# Nanobody design against Cas2

The target was the CRISPR-associated endonuclease Cas2 from Coriobacteriia.

Target sequence: MGVLRKSERSFGRTLGPSPSENKFYILVMFDIASRRKYTLLVRLLKRYSHRIQNSVFEGHLKPADIKMLLDEVEKLMRSERYFDPNDKVRIYKISGGCRAIIFGECETSDDDLSSDIFI

Starting nanobody, numbered sequentially along the chain: QVQLQESGGGLVQAGSSLRLACAATGSISNIYAMGWYRQAPGKQRGMVAIIWTDDGTWYADSVKGRFTISRDNAKNTVYLQMNSLKPEDTATYYCHALARSGAALLFDYDNYWGQGTQVTVSS

A model of the two together, with the target as the first chain:
Amino acid sequence: MGVLRKSERSFGRTLGPSPSENKFYILVMFDIASRRKYTLLVRLLKRYSHRIQNSVFEGHLKPADIKMLLDEVEKLMRSERYFDPNDKVRIYKISGGCRAIIFGECETSDDDLSSDIFI
Amino acid sequence: QVQLQESGGGLVQAGSSLRLACAATGSISNIYAMGWYRQAPGKQRGMVAIIWTDDGTWYADSVKGRFTISRDNAKNTVYLQMNSLKPEDTATYYCHALARSGAALLFDYDNYWGQGTQVTVSS
């Protein structure tokens, strides 16, 4: 029986619905080949969400803002200059009853880094 | 799953026209974009034209002004009208579809390909 780490318990949280705010957690994961398209996608995602891993973002958004995000991502993915049918973006909407449990070191602060890192 | 069936290829003289068609069946409600690629002997497969579900289009520079992509939603069919054909347009033309995989809010695209139809343009 292992001892639960304080950091794991500290970073665990419930991702259930926010009834008073009508907001949902979203999780965005992507695989983008072009560095320029990657940079544009990261700038776009930062307006709606925050980075939690190299190519993974988390947001907490009203349905209207989720729709705006989806529309903007689709527009970028279709960009005449940057279109690549092998690029992928996955967006999940967490509809309730979910708990985030984090394993590993709490290493990165949210105060940096360029989005050039690949997963 | 999406199945794609091309038709309309053939042998024609330079300056002629052909119309390719690609009918889509299966899980067609998930289709995000359809289009045409072509591959000449010894070359890599290259994009020719794409049409999205909102009727937005994209064309390769080599075909702009000569080729037109269109869609008939009632028939789930995409067309490539190829005018002013040149010998360098000779290739196998493949229908291509991008489809969303899985549940709502997933923008993970699967690629689907037809078997190809030969277009040969003689000088």
């Amino acid at each position: 029986m292992g001892v639960l780490r304080k950091s794991e318990r500290s970073f665990g949280r419930t991702l259930g619905p926010s009834p008073s705010e009508n907001k949902f957690y979203i999780l965005v994961m992507f695989d983008i080949a072009s560095r320029r398209k990657y940079t544009l996608l990261v700038r776009l995602l930062k307006r709606y969400s925050h980075r939690i891993q190299n190519s993974v973002f988390e947001g907490h958004l009203k349905p209207a803002d989720i729709k705006m995000l989806l529309d903007e991502v689709e527009k970028l993915m279709r960009s005449e200059r940057y279109f690549d049918p092998n690029d992928k973006v996955r967006i999940y909407k967490i509809s309730g009853g979910c708990r985030a449990i984090i394993f590993g070191e709490c290493e990165t602060s949210d105060d940096d880094l360029s989005s050039d890192i690949f997963i | 799953q999406v199945q794609l069936q091309e038709s309309g290829g053939g042998l024609v003289q330079a300056g002629s026209s052909l119309r390719l068609a690609c009918a889509a069946t299966g899980s067609i409600s998930n289709i995000y974009a359809m289009g045409w690629y072509r591959q000449a002997p010894g070359k890599q497969r290259g994009m020719v034209a794409i049409i999205w579900t909102d009727d937005g289009t994209w064309y390769a520079d080599s075909v702009k002004g000569r080729f037109t992509i269109s869609r008939d939603n009632a028939k789930n069919t995409v067309y490539l009208q190829m005018n002013s054909l040149k010998p360098e347009d000779t290739a196998t033309y493949y229908c291509h579809a991008l489809a969303r995989s899985g549940a709502a809010l997933l923008f993970d695209y699967d690629n689907y390909w037809g078997q190809g139809t030969q277009v040969t343009v003689s000088s």

All structures and outcomes below were predicted by computation, and none was measured in an experiment.

## Round 1

Y32R + W52Q + L98F scored below the starting design, which remained the template. The replacements removed aromatic rings from the binder's CDR1 and CDR2 loops and added one to CDR3. Neither design had a reliable pose, so contacts could not explain the drop.

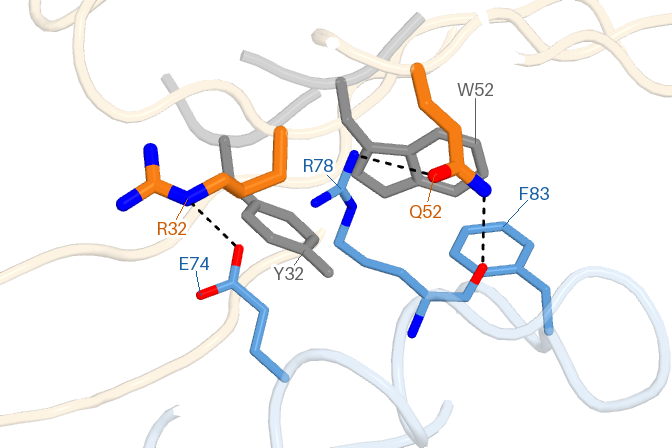
Y32R and W52Q near target Glu74, Arg78 and Phe83, with old side chains gray, new ones orange and target residues blue. Throughout, dashed lines are the polar contacts of just the one model drawn; a bond that most other predictions lack is treated as absent in the text.

## Round 2

With W52Q + L106I + F107W, predicted affinity decreased. A polar amide in CDR2 accompanied a β-branched side chain and a larger ring in CDR3, and the binder's placement stayed uncertain.

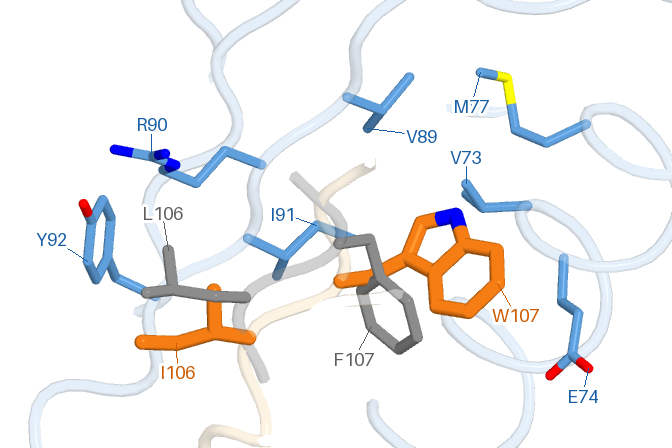
F107W and L106I beside target Val73, Met77, Val89 and Ile91.

## Round 3

I50N + D108N was predicted to be damaging. CDR2 lost a hydrophobic side chain and CDR3 a negative charge, but there was no trustworthy interface to show why this mattered.

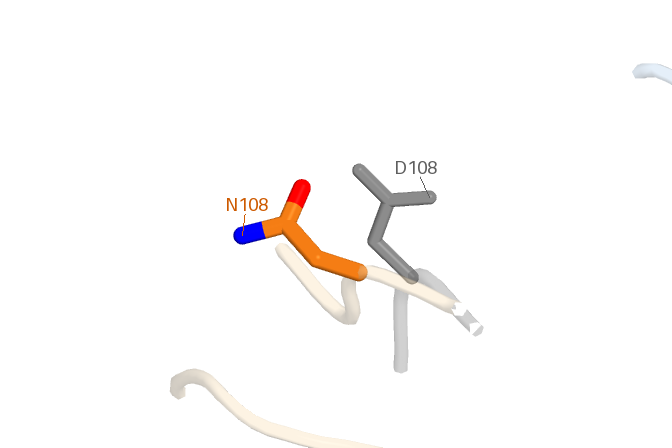
D108N, with the old binder overlaid on the new pose and no target residue near enough to draw.

## Round 4

W52Y + Y109K scored below the template. A smaller aromatic in CDR2 and a positive charge in CDR3 still left the binding geometry unresolved.

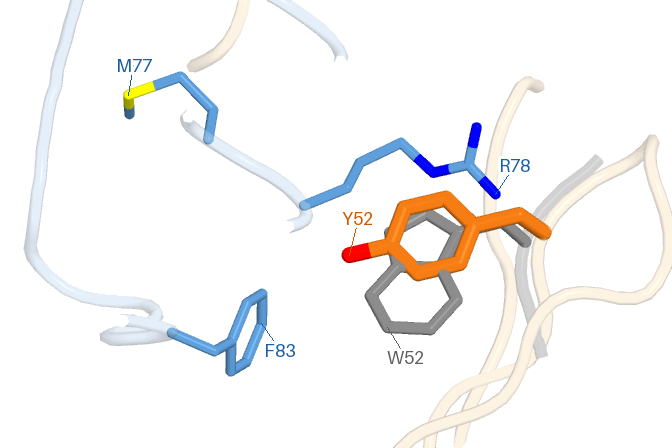
W52Y near target Met77, Arg78 and Phe83.

## Round 5

W52F + A103P + L106S was predicted to stabilize the complex and became the template. A credible pose emerged: in CDR2, Phe52 lay against target Arg78 and Phe83, while in CDR3, Pro103 met target Tyr92 and Ser106 met target Arg90.

A phenyl ring suits both arginine's flat guanidinium group and another aromatic ring, and proline can stiffen a loop. Either effect may have helped, although no replacement was tested alone.

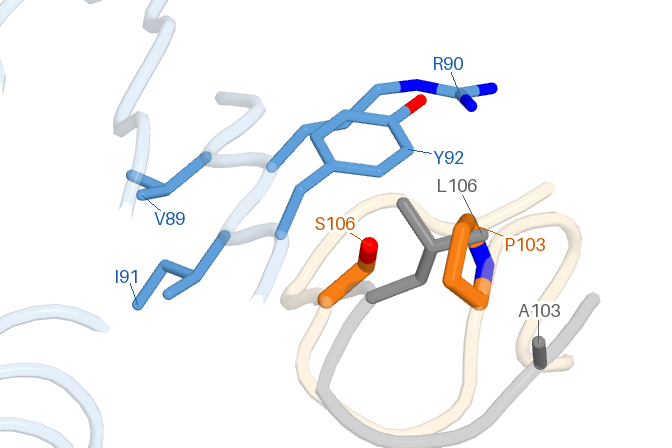
L106S and A103P along target Val89, Arg90, Ile91 and Tyr92.

## Round 6

Predicted affinity decreased sharply with D108K + Y109I. In the template's CDR3, Asp108 formed salt bridges with target Lys88 and Arg90, and the Tyr109 backbone hydrogen-bonded to that same lysine. The variant had no dependable pose, plausibly because Lys108 turned attraction into repulsion.

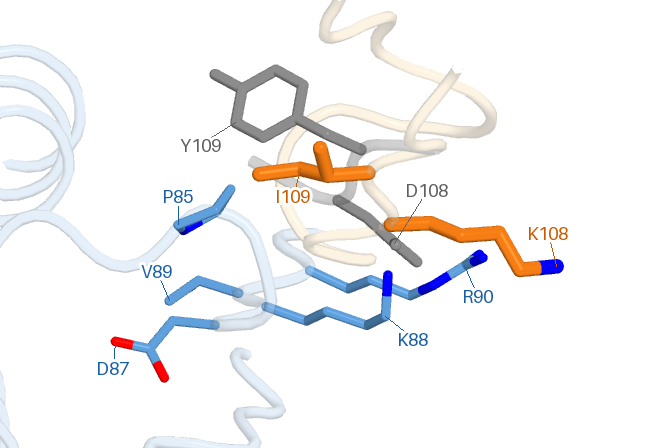
D108K and Y109I overlaid on the template's pose, near target Lys88 and Arg90.

## Round 7

F52E + G56N + G102A scored far below the template and could not be placed reliably. Glutamate removed the ring that had rested on target Arg78 and Phe83. Binder Gly56 and Gly102 had only grazed target Arg78 and Arg90, respectively, but replacing them may also have restricted the loops.

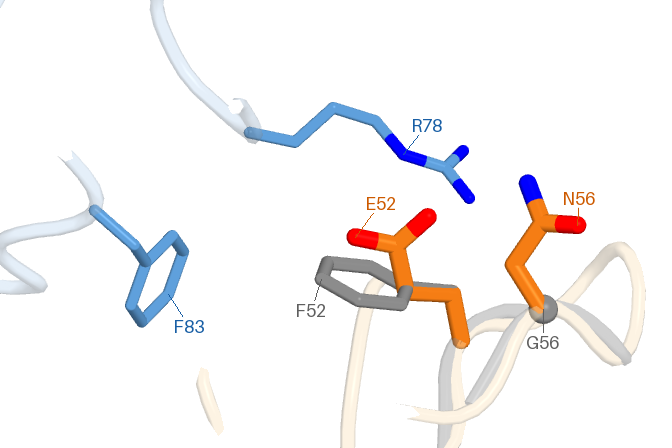
F52E and G56N overlaid on the template's pose, beside target Arg78 and Phe83.

## Round 8

F52M + F107Y + Y109A was predicted to destabilize the complex severely, and the pose became uncertain. CDR3's Phe107 had nestled between the target's helix (Leu70, Val73, Glu74, Met77) and strand (Val89, Ile91). Burying a hydroxyl in this largely nonpolar pocket could be costly, though the rings lost at binder positions 52 and 109 may also have mattered.

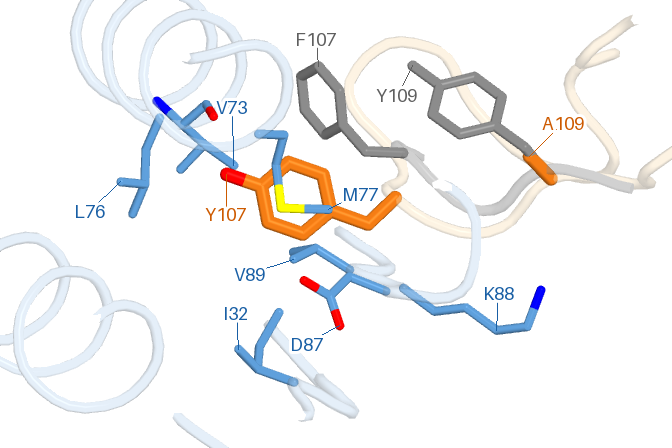
F107Y and Y109A overlaid on the template's pose, near target Val73, Met77, Lys88 and Val89.

## Round 9

F52M + N111G brought a large decrease in predicted affinity, leaving no convincing pose. CDR3's Asn111 had hydrogen-bonded to target Asn86 and the backbone of Pro85. Glycine offered no amide side chain for that loop, and methionine no flat ring for target Arg78 and Phe83.

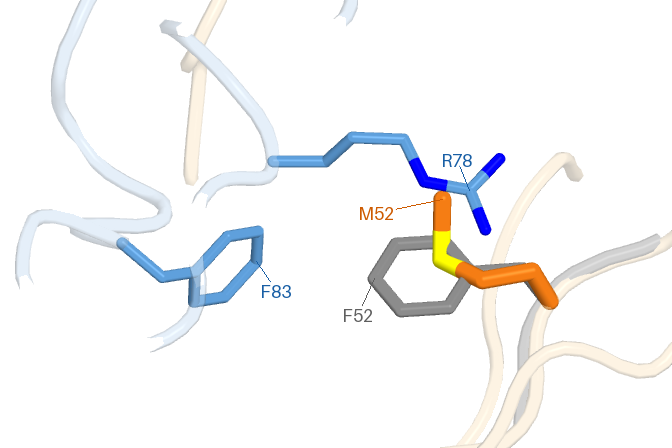
F52M overlaid on the template's pose, beside target Arg78 and Phe83.

## Round 10

W58L + S101V scored far above the template and was carried forward. In CDR2, Trp58 had spread over target Arg78, Ser79, Glu80 and Phe83, whereas Leu58 kept only Glu80 and Phe83. The binder's Tyr59 backbone gained a hydrogen bond to target Glu80, although binder Leu98 lost contact with Phe83.

In CDR3, Val101 brushed target Arg90, where serine had made no lasting contact. The smaller leucine perhaps let CDR2 settle better against the target loop, but valine's share could not be separated.

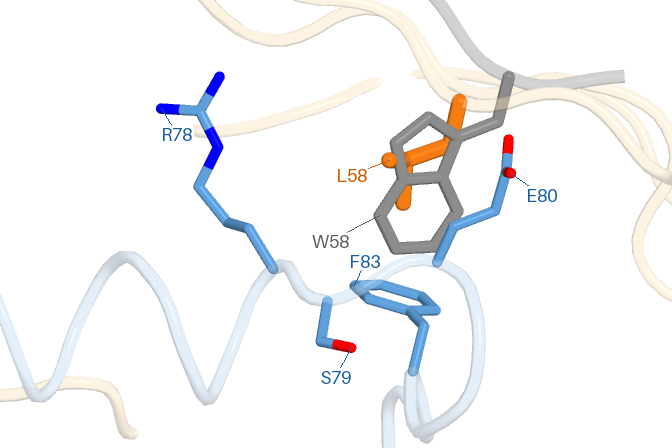
W58L beside target Arg78, Ser79, Glu80 and Phe83.

## Round 11

A33G + G56Y was predicted to be advantageous and gave the next template. Position 33 in CDR1 made no persistent target contact before or after. Tyr56 leaned on target Arg78, which glycine had scarcely reached. Binder Tyr32 and Leu58 also closed around this arginine, and Leu98 returned to target Phe83. Fuller enclosure of Arg78 was a plausible source of the pair's gain.

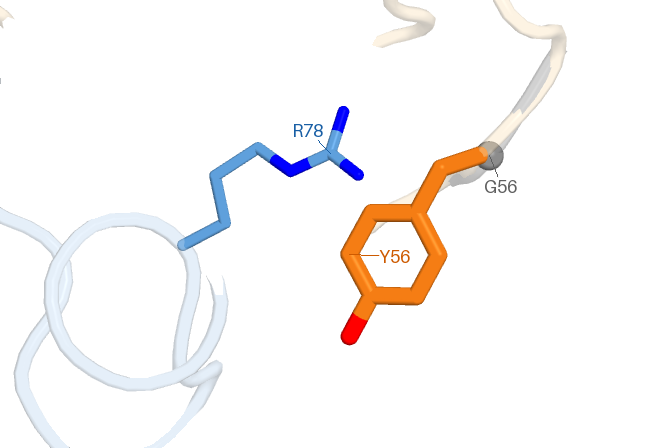
G56Y next to target Arg78.

## Round 12

Y56F + F107L decreased predicted affinity. Phe56 still covered target Arg78. Leu107 retained the helix contacts and the backbone hydrogen bond to target Val89, but no longer packed against that valine, suggesting an underfilled pocket. Binder Tyr59 also lost its bond to target Glu80.

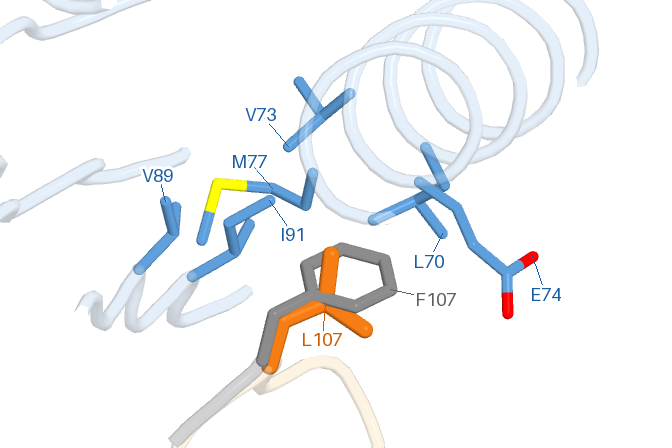
F107L among target Val73, Glu74, Met77 and Val89.

## Round 13

Y56E + L58I + F107W was predicted to destabilize the complex. Glu56 traded packing for a salt bridge with target Arg78, binder Tyr32 switched to hydrogen bonding with it, and Ile58 no longer reached it.

The bulkier Trp107 contacted target Arg78 and Phe83 in place of packing against Val73 and Val89. Binder Phe52 lost target Phe83, and Tyr59 its bond to target Glu80. The new polar contacts apparently did not repay these losses.

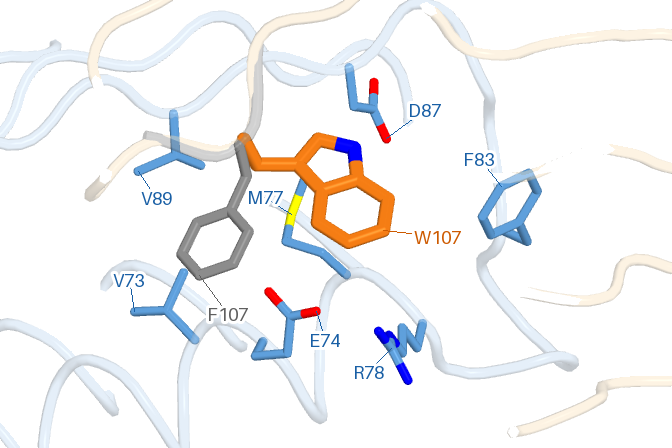
F107W among target Val73, Met77, Arg78, Phe83 and Val89.

## Round 14

L58H + F107L scored far below the template. His58 hydrogen-bonded to the target backbone at Arg78 and Glu80 but gave up leucine's contact with Phe83. Leu107 lost packing against target Met77 and Val89, and binder Pro103 left target Arg90. Nonpolar contact again seemed worth more than added hydrogen bonds.

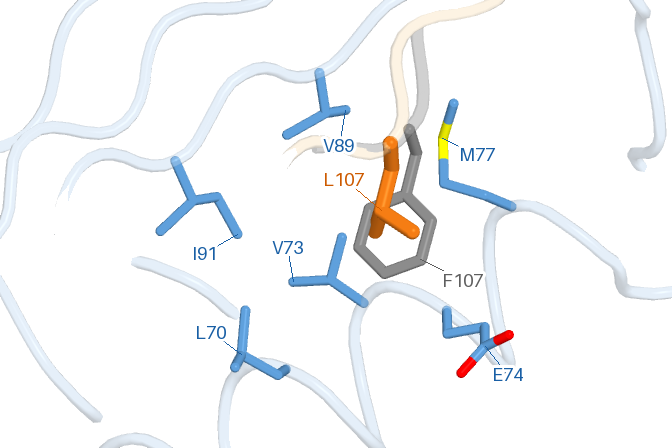
F107L near target Val73, Glu74, Met77 and Val89.

## Round 15

I50M + Y56L + N111D was predicted to be highly damaging. In CDR2, Met50 and Leu56 preserved contact with target Phe83 and Arg78, respectively. Asp111, however, only skimmed target Asn86, losing the hydrogen bonds to it and to Pro85. Unlike asparagine, an aspartate side chain cannot donate to a backbone carbonyl, which may explain part of the decline.

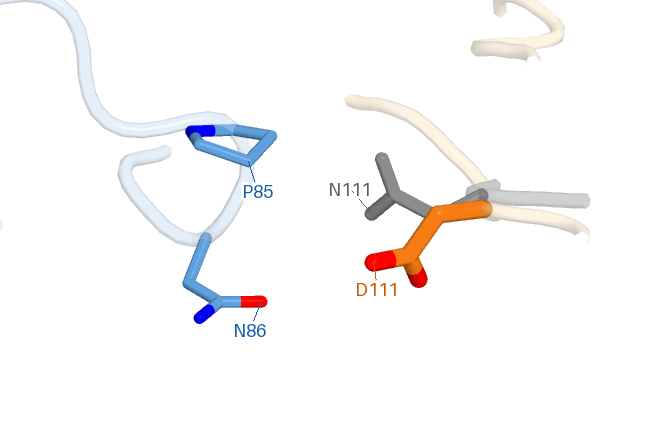
N111D beside target Pro85 and Asn86.

## Round 16

With Y32I + F52Q, predicted affinity decreased steeply and no reliable pose remained. CDR1's Tyr32 had hydrogen-bonded to target Glu74 and, together with Phe52, flanked target Arg78. Removing both rings probably stripped away much of that arginine's cover.

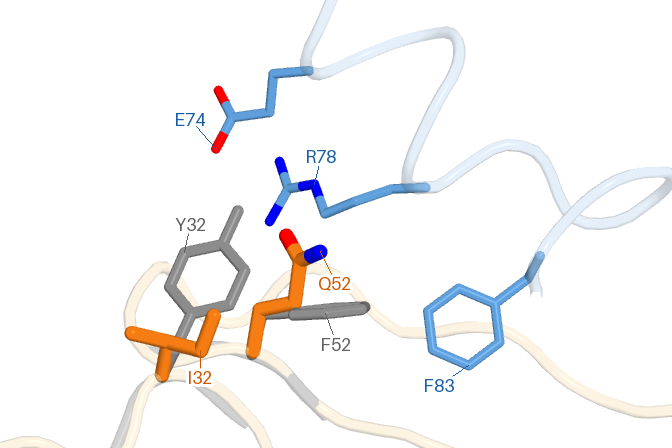
F52Q and Y32I overlaid on the template's pose, near target Glu74, Arg78 and Phe83.

## Round 17

F52L + G102W was predicted to destabilize the complex strongly. Leu52 reached target Arg78 but not Phe83. Trp102 gained packing against target Arg90 and Tyr92, as did binder Tyr37 against target Pro85. Yet binder Tyr32 and Leu58 stopped packing against Arg78, and Tyr32's hydrogen bond moved from target Glu74 to Arg78. Extra contact elsewhere seemingly could not offset a loosened CDR2 cluster.

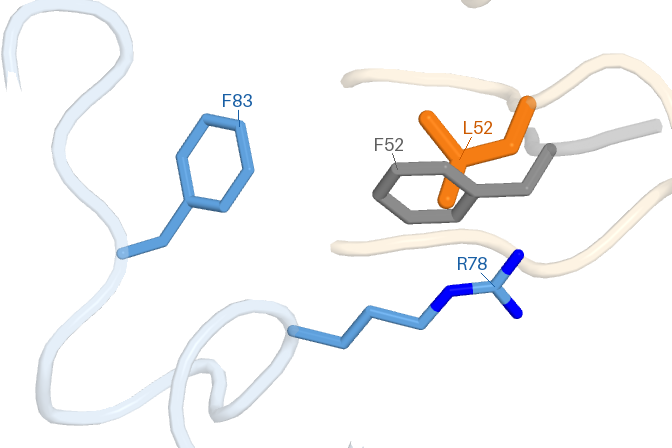
F52L beside target Arg78 and Phe83.

## What the predictions favor

The best design came from round 11 and carried A33G + W52F + G56Y + W58L + S101V + A103P + L106S. It scored far above the start, with moderate confidence in its predicted interface.

Final sequence: QVQLQESGGGLVQAGSSLRLACAATGSISNIYGMGWYRQAPGKQRGMVAIIFTDDYTLYADSVKGRFTISRDNAKNTVYLQMNSLKPEDTATYYCHALARVGPALSFDYDNYWGQGTQVTVSS

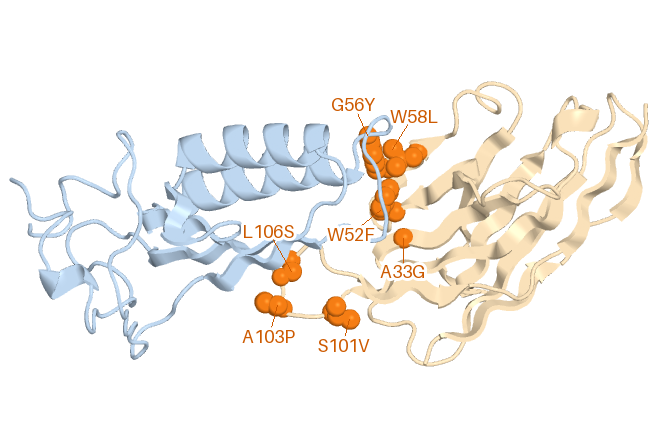
The whole final complex, with the target pale blue, the binder pale orange and side chains that differ from the start as orange spheres.

Around target Arg78 and Phe83, the predictions favored an aromatic and aliphatic cluster: binder Tyr32, Ile50, Phe52, Tyr56, Leu58 and Leu98. At its edge, binder Asp54 formed a salt bridge with Arg78, despite lying near the target's like-charged Glu74. Framework Lys64 and the Tyr59 backbone engaged target Glu80.

In CDR3, they favored phenylalanine at 107, fitted between the target's helix and strand, with Leu105 against target Leu70 and Ile91. Compact Pro103 and Ser106 lay along the strand. An acid at 108 complemented target Lys88 and Arg90, and an amide at 111 suited target Pro85 and Asn86.

Because replacements always came in groups, single-position preferences remain inferences. The predictions argued against replacing Phe52, making residue 107 smaller, larger or more polar, reversing the charge at 108, removing the amide at 111, or trading packing around target Arg78 and Phe83 for polar contacts.